# Editing a minibinder against an AraC effector-binding domain

The target is an AraC effector-binding domain-containing protein from Devosia.

Target sequence: MLSTPEIVTRPDQPFAAIRVSLDRGEIPSKAPPLIGEVAGWLAAQGAAPVGAPFFSYLAMPEDGPMVMEVGFPTATLLAGDSRVRTGTIPAGRFATLIHTGPYDGLYQANVALGEWLGKQGIPHPMPEDASGEYDAALLEIYATDPANEPDPQKWETEVAFRLGR

Starting binder: SRKEARKVLRKLIKALPPKDREAAEKIIEEIENSDDSDEQKALRLKNILDVYFHFHGGPYSEALKVYRKALEED

Modelled complex:
């Protein structure tokens, strides 16, 4: 089930994340465990996330792996290390919708948001490089923790595309 | 040309896994049958190709190059 898409303005959002390069087929098995790794790292810092974990897609080369980050929003910008990067998702306008259901519906959720943007006369944002810049960020925000909700039909996941200021 | 770009797109949609193909064909048909201007249809199709490139990679990057070139020539 998909909510009605909308464009919303969001403030700067500090985060902590692990950056990885993964083939598209590797993402379902290799990206989710990084959520727990970042959560553990935050706990070791004496910090806690301020919201749901996210995947961000930072580079999509024609051939080769995607560059992405798996992380959590934080209250303040923390000091990172060689494994966990910290940064800020810049304030701006985001096109967003909520998918309710199992994760195999996220493909069509992304298609629906891109199509809706097209109807608005707005180009789909495309990440330009893997520098960690979030100007054209493509995000999946996992609002429901599966450990706390055994029914996959109730899982909520936000798809969000940063459009800029 | 736009006709060649549309042929490339439809060929790529047919190469999708069966579970995804029907949904993609419906979206493309809705765009092509809409009352939108040619420019608006092109933007909508490009947005869909960008999503497919996000999830499937390489074959769709070639379709995007052909599609963008065809639009610039018109």
């Amino acid at each position: 089930m998909l909510s009605t898409p909308e464009i919303v303005t969001r403030p700067d959002q500090p985060f902590a994340a692990i950056r990885v390069s993964l083939d598209r087929g590797e993402i379902p098995s290799k990206a989710p465990p990084l959520i727990g790794e970042v959560a553990g790292w935050l706990a070791a810092q004496g910090a806690a996330p301020v919201g749901a974990p996210f995947f961000s897609y930072l580079a999509m080369p024609e051939d080769g792996p995607m560059v992405m980050e798996v992380g959590f929003p934080t209250a303040t910008l923390l000091a990172g290390d060689s494994r966990v990067r910290t940064g800020t998702i810049p304030a701006g306008r985001f096109a967003t919708l909520i998918h309710t259901g199992p994760y195999d519906g996220l493909y069509q959720a992304n298609v629906a948001l891109g199509e809706w943007l097209g109807k608005q006369g707005i180009p789909h944002p495309m990440p330009e490089d893997a520098s960690g810049e979030y100007d054209a960020a493509l995000l999946e925000i996992y609002a429901t923790d599966p450990a706390n909700e055994p029914d996959p039909q109730k899982w909520e996941t936000e798809v969000a595309f940063r459009l800029g200021r | 040309s736009r006709k060649e770009a549309r042929k490339v797109l439809r060929k790529l949609i047919k190469a999708l896994p069966p579970k995804d193909r029907e949904a993609a064909e419906k979206i493309i048909e809705e765009i092509e049958n809409s009352d939108d201007s040619d420019e608006q249809k092109a933007l909508r199709l490009k947005n869909i190709l960008d999503v497919y490139f996000h999830f499937h990679g390489g074959p769709y990057s070639e379709a995007l190059k052909v599609y963008r070139k065809a639009l610039e020539e018109d």

Nothing here is measured in a laboratory: the structures and all effects on binding are computed predictions.

## F55K and S61K

Problem: The starting binder is the first template, the design that receives edits. Its F55, in helix 3, touches target Y107 and N110, and S61, in helix 4, hydrogen-bonds to target E62. What happens if both become lysine?

Solution: The pair is predicted to be advantageous, and this design becomes the template. K55 keeps the old contacts, adding a salt bridge to target E140 and a backbone hydrogen bond to target R24. K61 makes a backbone hydrogen bond with target E62. Positive charge plausibly suits these acidic neighbours.

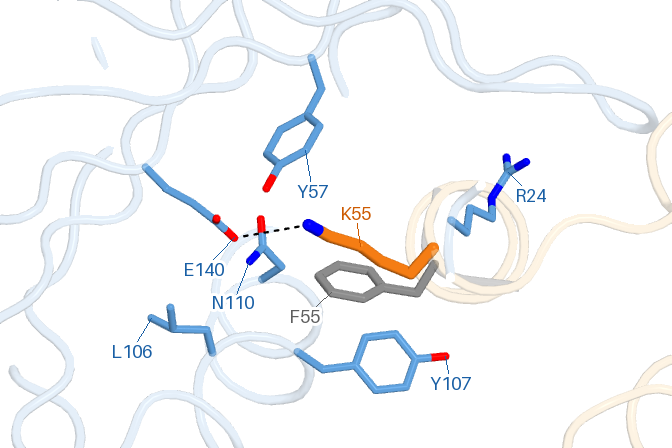
F55K near target Y107, N110 and E140, with the old side chain gray, the new one orange and target residues blue. In every panel, a dashed line is a polar contact in that particular model; the discussion ignores those that don't recur across predictions.

## E30A and K61S

Problem: Binder E30, in helix 2, lies near the like-charged target E115, while K61 meets target E62. How do alanine and serine fare?

Solution: They are predicted to be severely damaging. A30 has no stable contact, S61 touches target E62 without a hydrogen bond, and binder Y60 loses that partner. Loosening helix 4 may outweigh any relief from repulsion.

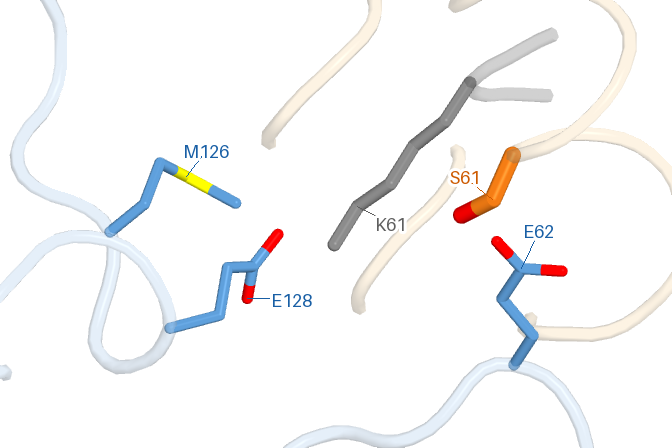
K61S beside target E62, M126 and E128.

## L43F and D50E

Problem: In binder helix 3, L43 rests against target G121, I122 and P123, and D50 against target H124 and M126. What comes of enlarging both?

Solution: Severe damage is predicted. The binder cannot be placed reliably, so contacts offer no explanation.

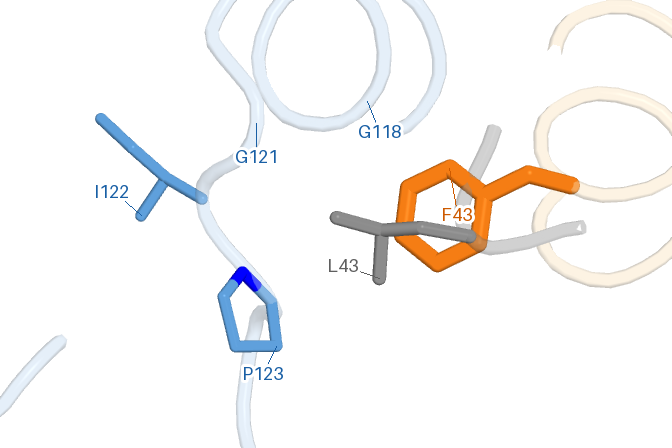
L43F beside target G121, I122 and P123.

## D50M and K55F

Problem: Binder D50 touches target H124 and M126, and K55 pairs with target E140. What if both turn hydrophobic?

Solution: This is predicted to be damaging. M50 keeps only target M126. F55 reaches target Y57, M60 and L138 but cannot form the salt bridge, which may matter more than extra packing.

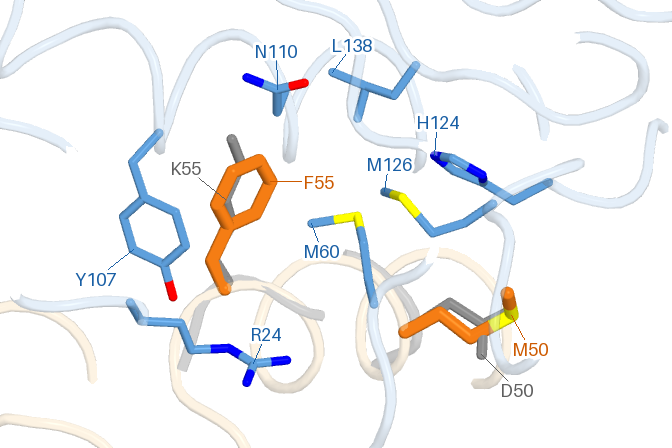
K55F and D50M among target M60, Y107, H124, M126 and L138.

## L43M and K61E

Problem: Binder L43 covers the target's G121 to P123 loop, and K61 contacts target E62. How do methionine and glutamate compare?

Solution: Together they are predicted to be highly damaging, leaving no dependable binding arrangement. Repulsion between binder E61 and target E62 is one possible cause.

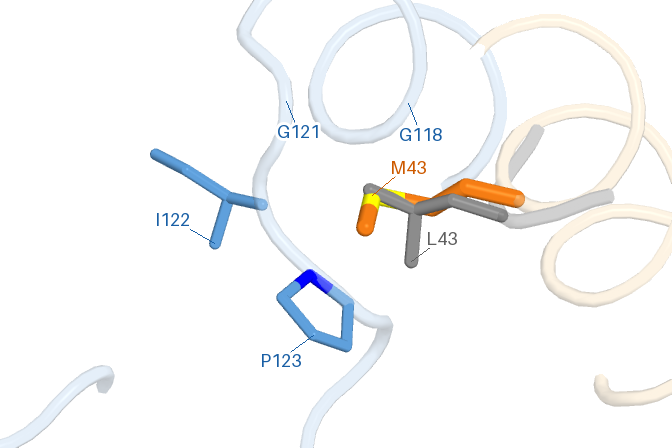
L43M beside target G121, I122 and P123.

## E30Y and G58Q

Problem: Binder E30 sits near target E115, and the binder's loop residue G58 shares a backbone hydrogen bond with target E62. What do tyrosine and glutamine bring?

Solution: The edits are predicted to be severely damaging, and the binder's placement becomes uncertain. The loop may need glycine's flexibility, though no contacts can confirm this.

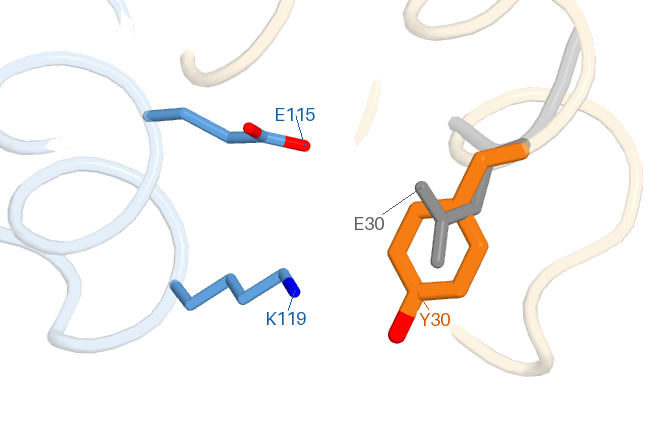
E30Y, overlaid on the template's pose, near target E115 and K119.

## Y52F and P59V

Problem: Binder Y52, in helix 3, touches target Y107 and V111, with a backbone hydrogen bond to the former. P59, in the following loop, grazes target E62. What if they become phenylalanine and valine?

Solution: A damaging effect is predicted. F52 retains only packing against target Y107, V59 has no lasting contact, and binder G58 loses its backbone bond. The tyrosine or the rigid proline may help position this stretch.

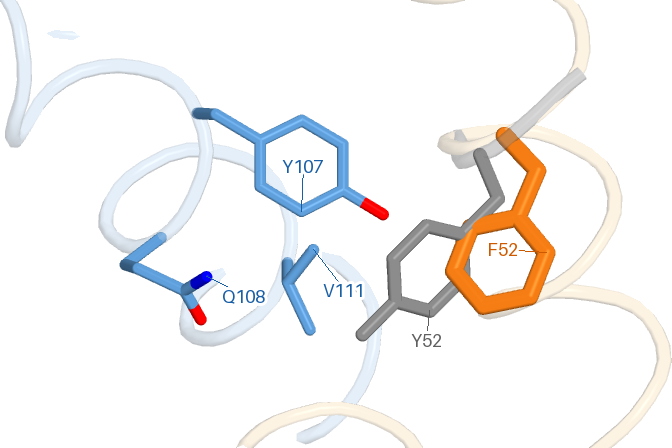
Y52F near target Y107, Q108 and V111.

## R44G and K55L

Problem: Binder R44, in helix 3, lies along target G118 and K119, and K55 bridges to target E140. What follows from removing both charges?

Solution: The change is predicted to be highly damaging, with no reliable placement. Glycine may weaken the helix, and leucine cannot replace the salt bridge.

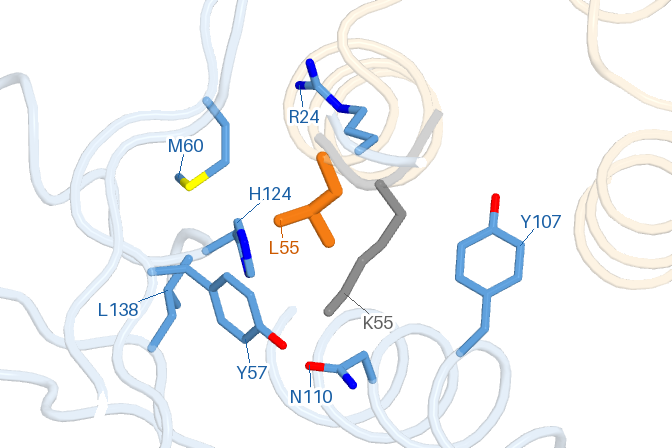
K55L, overlaid on the template's pose, near target Y57, Y107 and N110.

## A23F and A24T

Problem: Neither A23 nor A24, in binder helix 2, steadily contacts the target. How do larger side chains fare?

Solution: They are predicted to be advantageous, and both enter the template. F23 lies against target Q108 and V111, and T24 hydrogen-bonds to target Y107. Binder L16, I31 and R44 also gain contacts, although Y52 loses its own. Helix 2 appears to broaden the hold on this target helix.

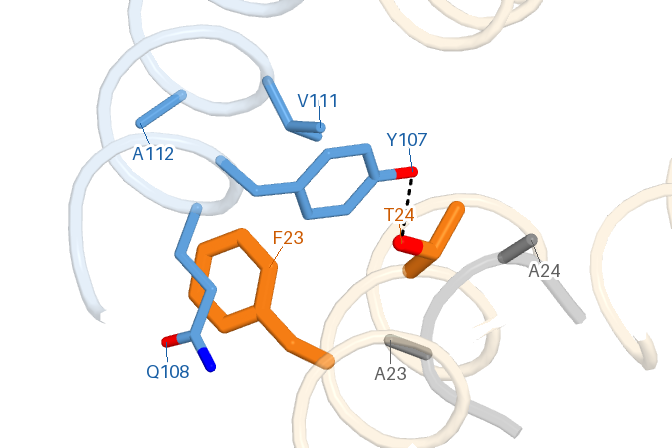
A23F and A24T beside target Y107, Q108 and V111.

## N47Q and D50Y

Problem: Binder N47, in helix 3, hydrogen-bonds to the backbone of target G114, I122 and H124, while D50 touches target H124 and M126. What if both grow?

Solution: The result is predicted to be severely damaging. Y50 keeps the same partners, but Q47 bonds only to target I122. Its extra methylene probably puts the amide out of register.

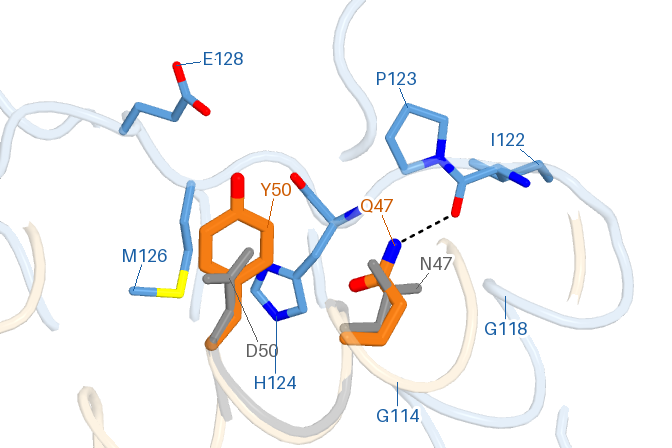
N47Q and D50Y near target G114, I122, H124 and M126.

## L16F and L43A

Problem: L16, in a binder loop, touches target Y107, and L43 touches target G121 and P123. What if the first grows and the second shrinks?

Solution: This is predicted to be damaging. The binder shifts, F16 only brushes target Y107, and A43 loses steady contact. Alanine is probably too short to reach the target loop.

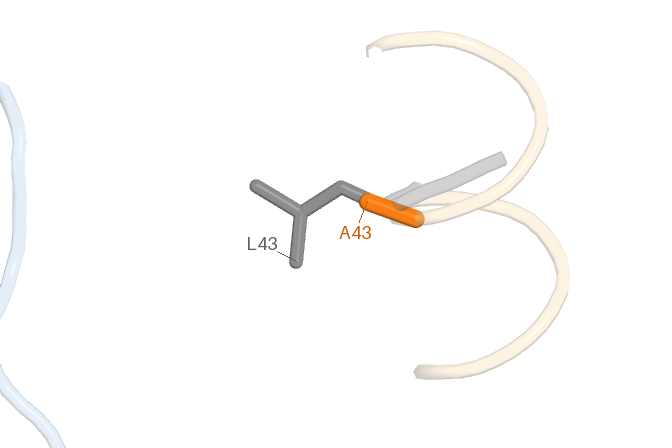
L43A, with the old binder overlaid on the new pose and no target residue near enough to draw.

## N47G and G57S

Problem: Binder N47 bonds to the target backbone, and G57, in a binder loop, grazes target R24. How does the design respond to glycine and serine?

Solution: Heavy damage is predicted. G47 merely skims target G114 and E115, the binder moves, and S57 finds no stable partner. Losing the amide likely removes an anchor.

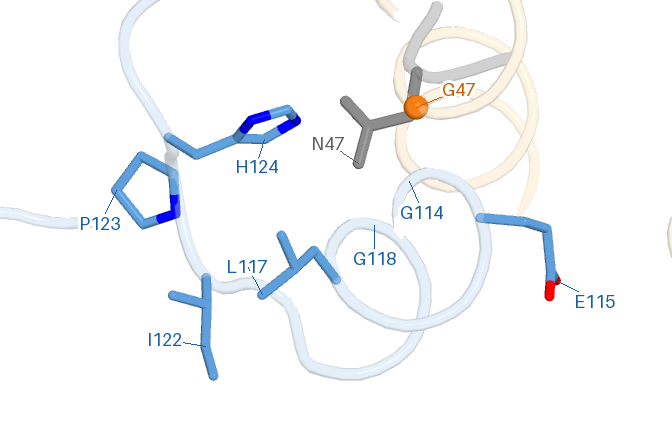
N47G near target G114, E115, I122 and H124.

## L45M and H54I

Problem: In binder helix 3, L45 has no steady target contact, while H54 sits among target Y57, M60, M66 and L138. What do methionine and isoleucine do?

Solution: These edits are predicted to be advantageous and join the template. I54 keeps a backbone hydrogen bond with target R24 and nestles against M60, M126 and L138. Binder K55 gains a hydrogen bond to target Y57, while T24 and K61 lose theirs. Isoleucine plausibly suits this nonpolar patch, though M45, still without stable contact, could contribute indirectly.

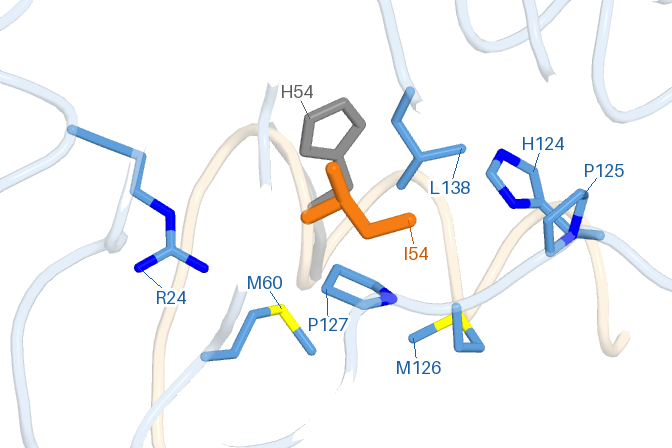
H54I among target R24, M60, M126 and L138.

## D20E and K55Y

Problem: Binder D20, in helix 2, touches target Y107 and hydrogen-bonds to Q108. Binder K55 bonds to target Y57 and E140. How do glutamate and tyrosine compare?

Solution: The pair is predicted to be damaging. E20 loses the bond to target Q108. Y55 hydrogen-bonds to target N110 and E140, perhaps a poor substitute for a charge pair.

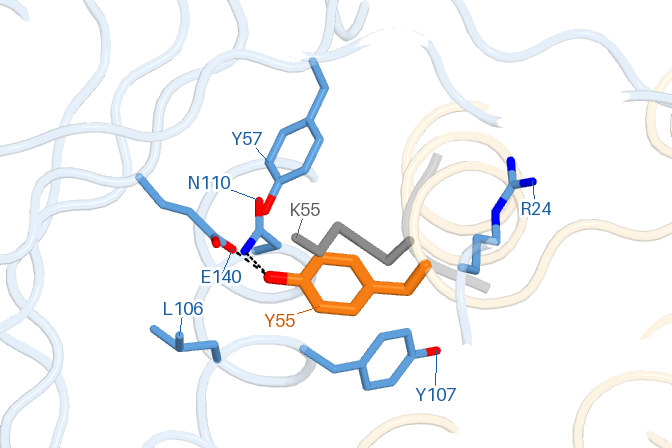
K55Y near target Y107, N110 and E140.

## D20L and K55H

Problem: With binder D20 bonded to target Q108, and K55 to target Y57 and E140, what about leucine and histidine instead?

Solution: These too are predicted to be damaging. L20 touches target Y107 and Q108, and H55 touches target Y107 and N110, but the polar bonds vanish. Packing alone seems not to compensate.

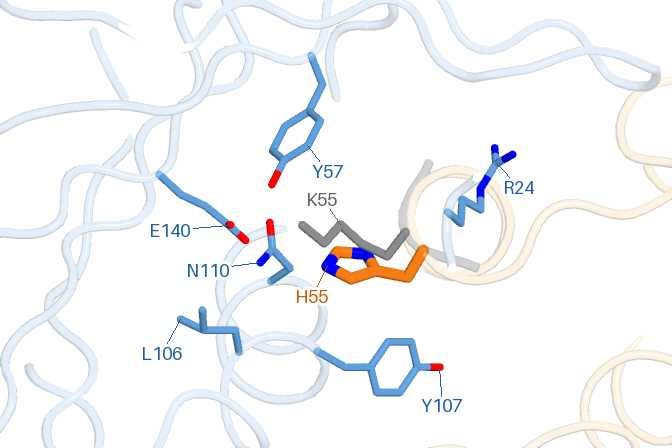
K55H near target Y57, Y107, N110 and E140.

## L16Y and N47Q

Problem: Binder L16 contacts target Y107, and N47 bonds to target G114, I122 and H124. What if they become tyrosine and glutamine?

Solution: A severely damaging effect is predicted. Y16 preserves its contact, while Q47 again keeps only the bond to target I122. The repeat points toward glutamine's length as the cause.

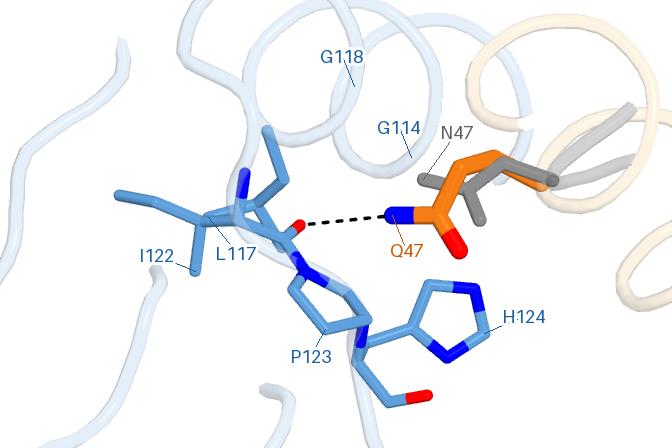
N47Q beside target G114, I122 and H124.

## N47H and G57S

Problem: Binder N47 holds the target backbone, and G57 lightly touches target R24. How do histidine and serine fare?

Solution: They are predicted to be highly damaging. H47 trades the original bonds for one to the backbone of target N110, and S57 only brushes target R24 and G25. The ring apparently cannot mimic asparagine's geometry.

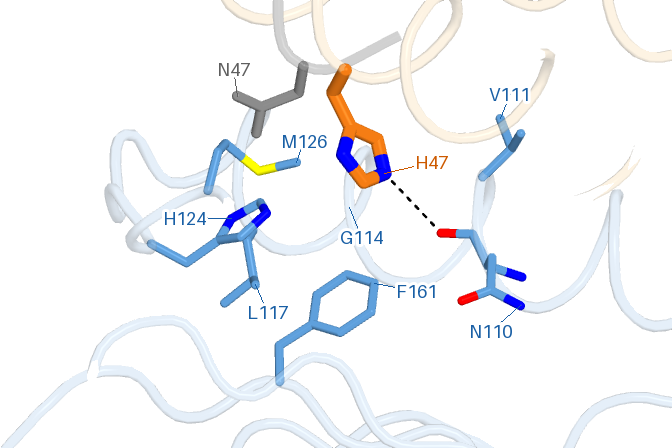
N47H near target N110, G114, H124 and F161.

## I31D and Y60F

Problem: Binder I31, in helix 2, touches target E115, and Y60, in helix 4, meets target M60 and M126. What do aspartate and phenylalanine change?

Solution: Severe damage is predicted. Neither new residue keeps steady contact, and binder K55 loses its bond to target Y57. Aspartate may be repelled by target E115, and the missing hydroxyl may also matter.

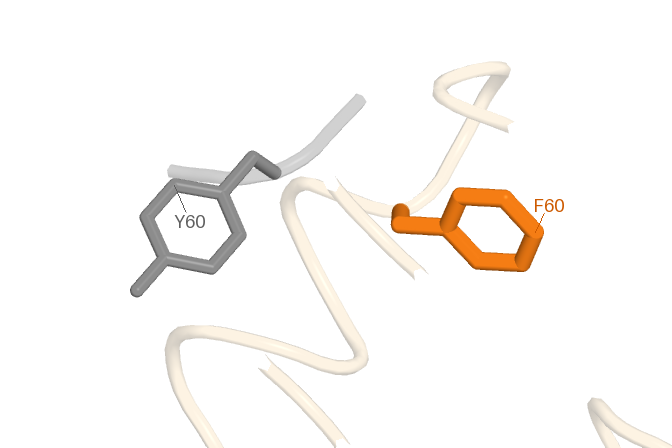
Y60F, with the old binder overlaid on the new pose and no target residue near enough to draw.

## L16H and F53R

Problem: Binder L16 rests on target Y107, and F53, in helix 3, makes a backbone hydrogen bond with target R24. What if both become polar?

Solution: This is predicted to be severely damaging. R53 gains a salt bridge to target E128 and contacts with M60 and M126, but H16 scarcely reaches target Y107, and binder D20, I31 and K55 each lose an interaction. The scattered losses may outweigh the local gain.

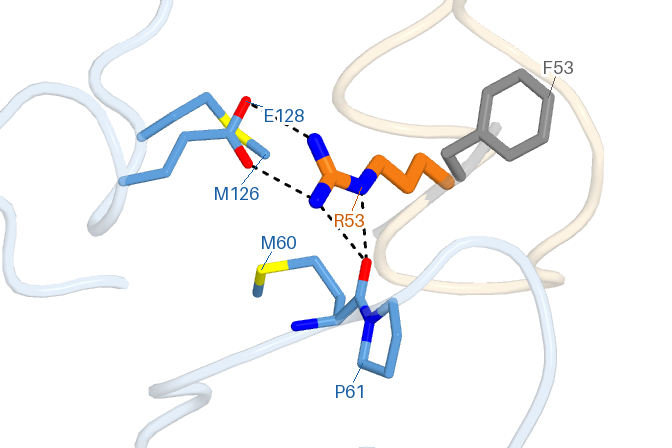
F53R near target M60, M126 and E128.

## What this target wants from a binder

The best design carries A23F, A24T, L45M, H54I, F55K and S61K. Together these edits are predicted to be highly advantageous over the start, and the interface is modelled with confidence.

Final binder: SRKEARKVLRKLIKALPPKDREFTEKIIEEIENSDDSDEQKALRMKNILDVYFIKHGGPYKEALKVYRKALEED

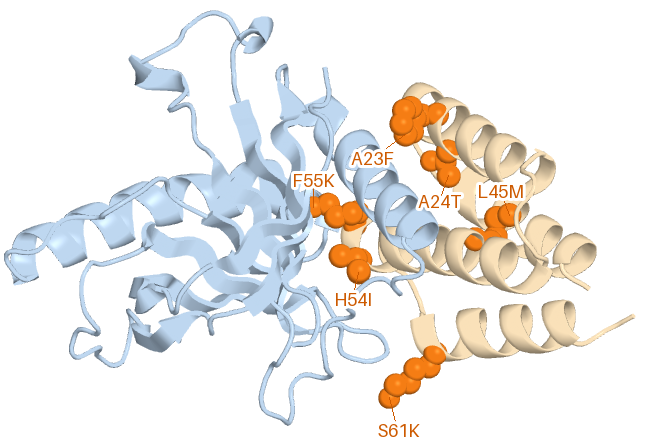
The final complex, with the target pale blue, the binder pale orange and side chains that differ from the start as orange spheres.

Because every design pairs two edits, preferences at single positions are inferences. The predictions most clearly favor asparagine at binder position 47, bonded to the backbone of target G114, I122 and H124. They also favor lysine at binder position 55, opposite target E140, and a nonpolar side chain such as isoleucine at 54, against target M60, M126 and L138.

Around this core, they favor binder L43 on the target's G121 to P123 loop, D50 beside target H124, and Y60 by the target methionines. The target helix from Y107 to E115 is best covered by the binder's nonpolar L16, F23, I27, I31 and V51, with D20 and R44 supplying polar bonds.

The predictions argue against resizing binder N47 or L43, neutralizing K55, altering the G57 to P59 loop, and adding acidic residues beside target E62 or E115. New contacts seldom appear to repay the loss of a well-placed anchor.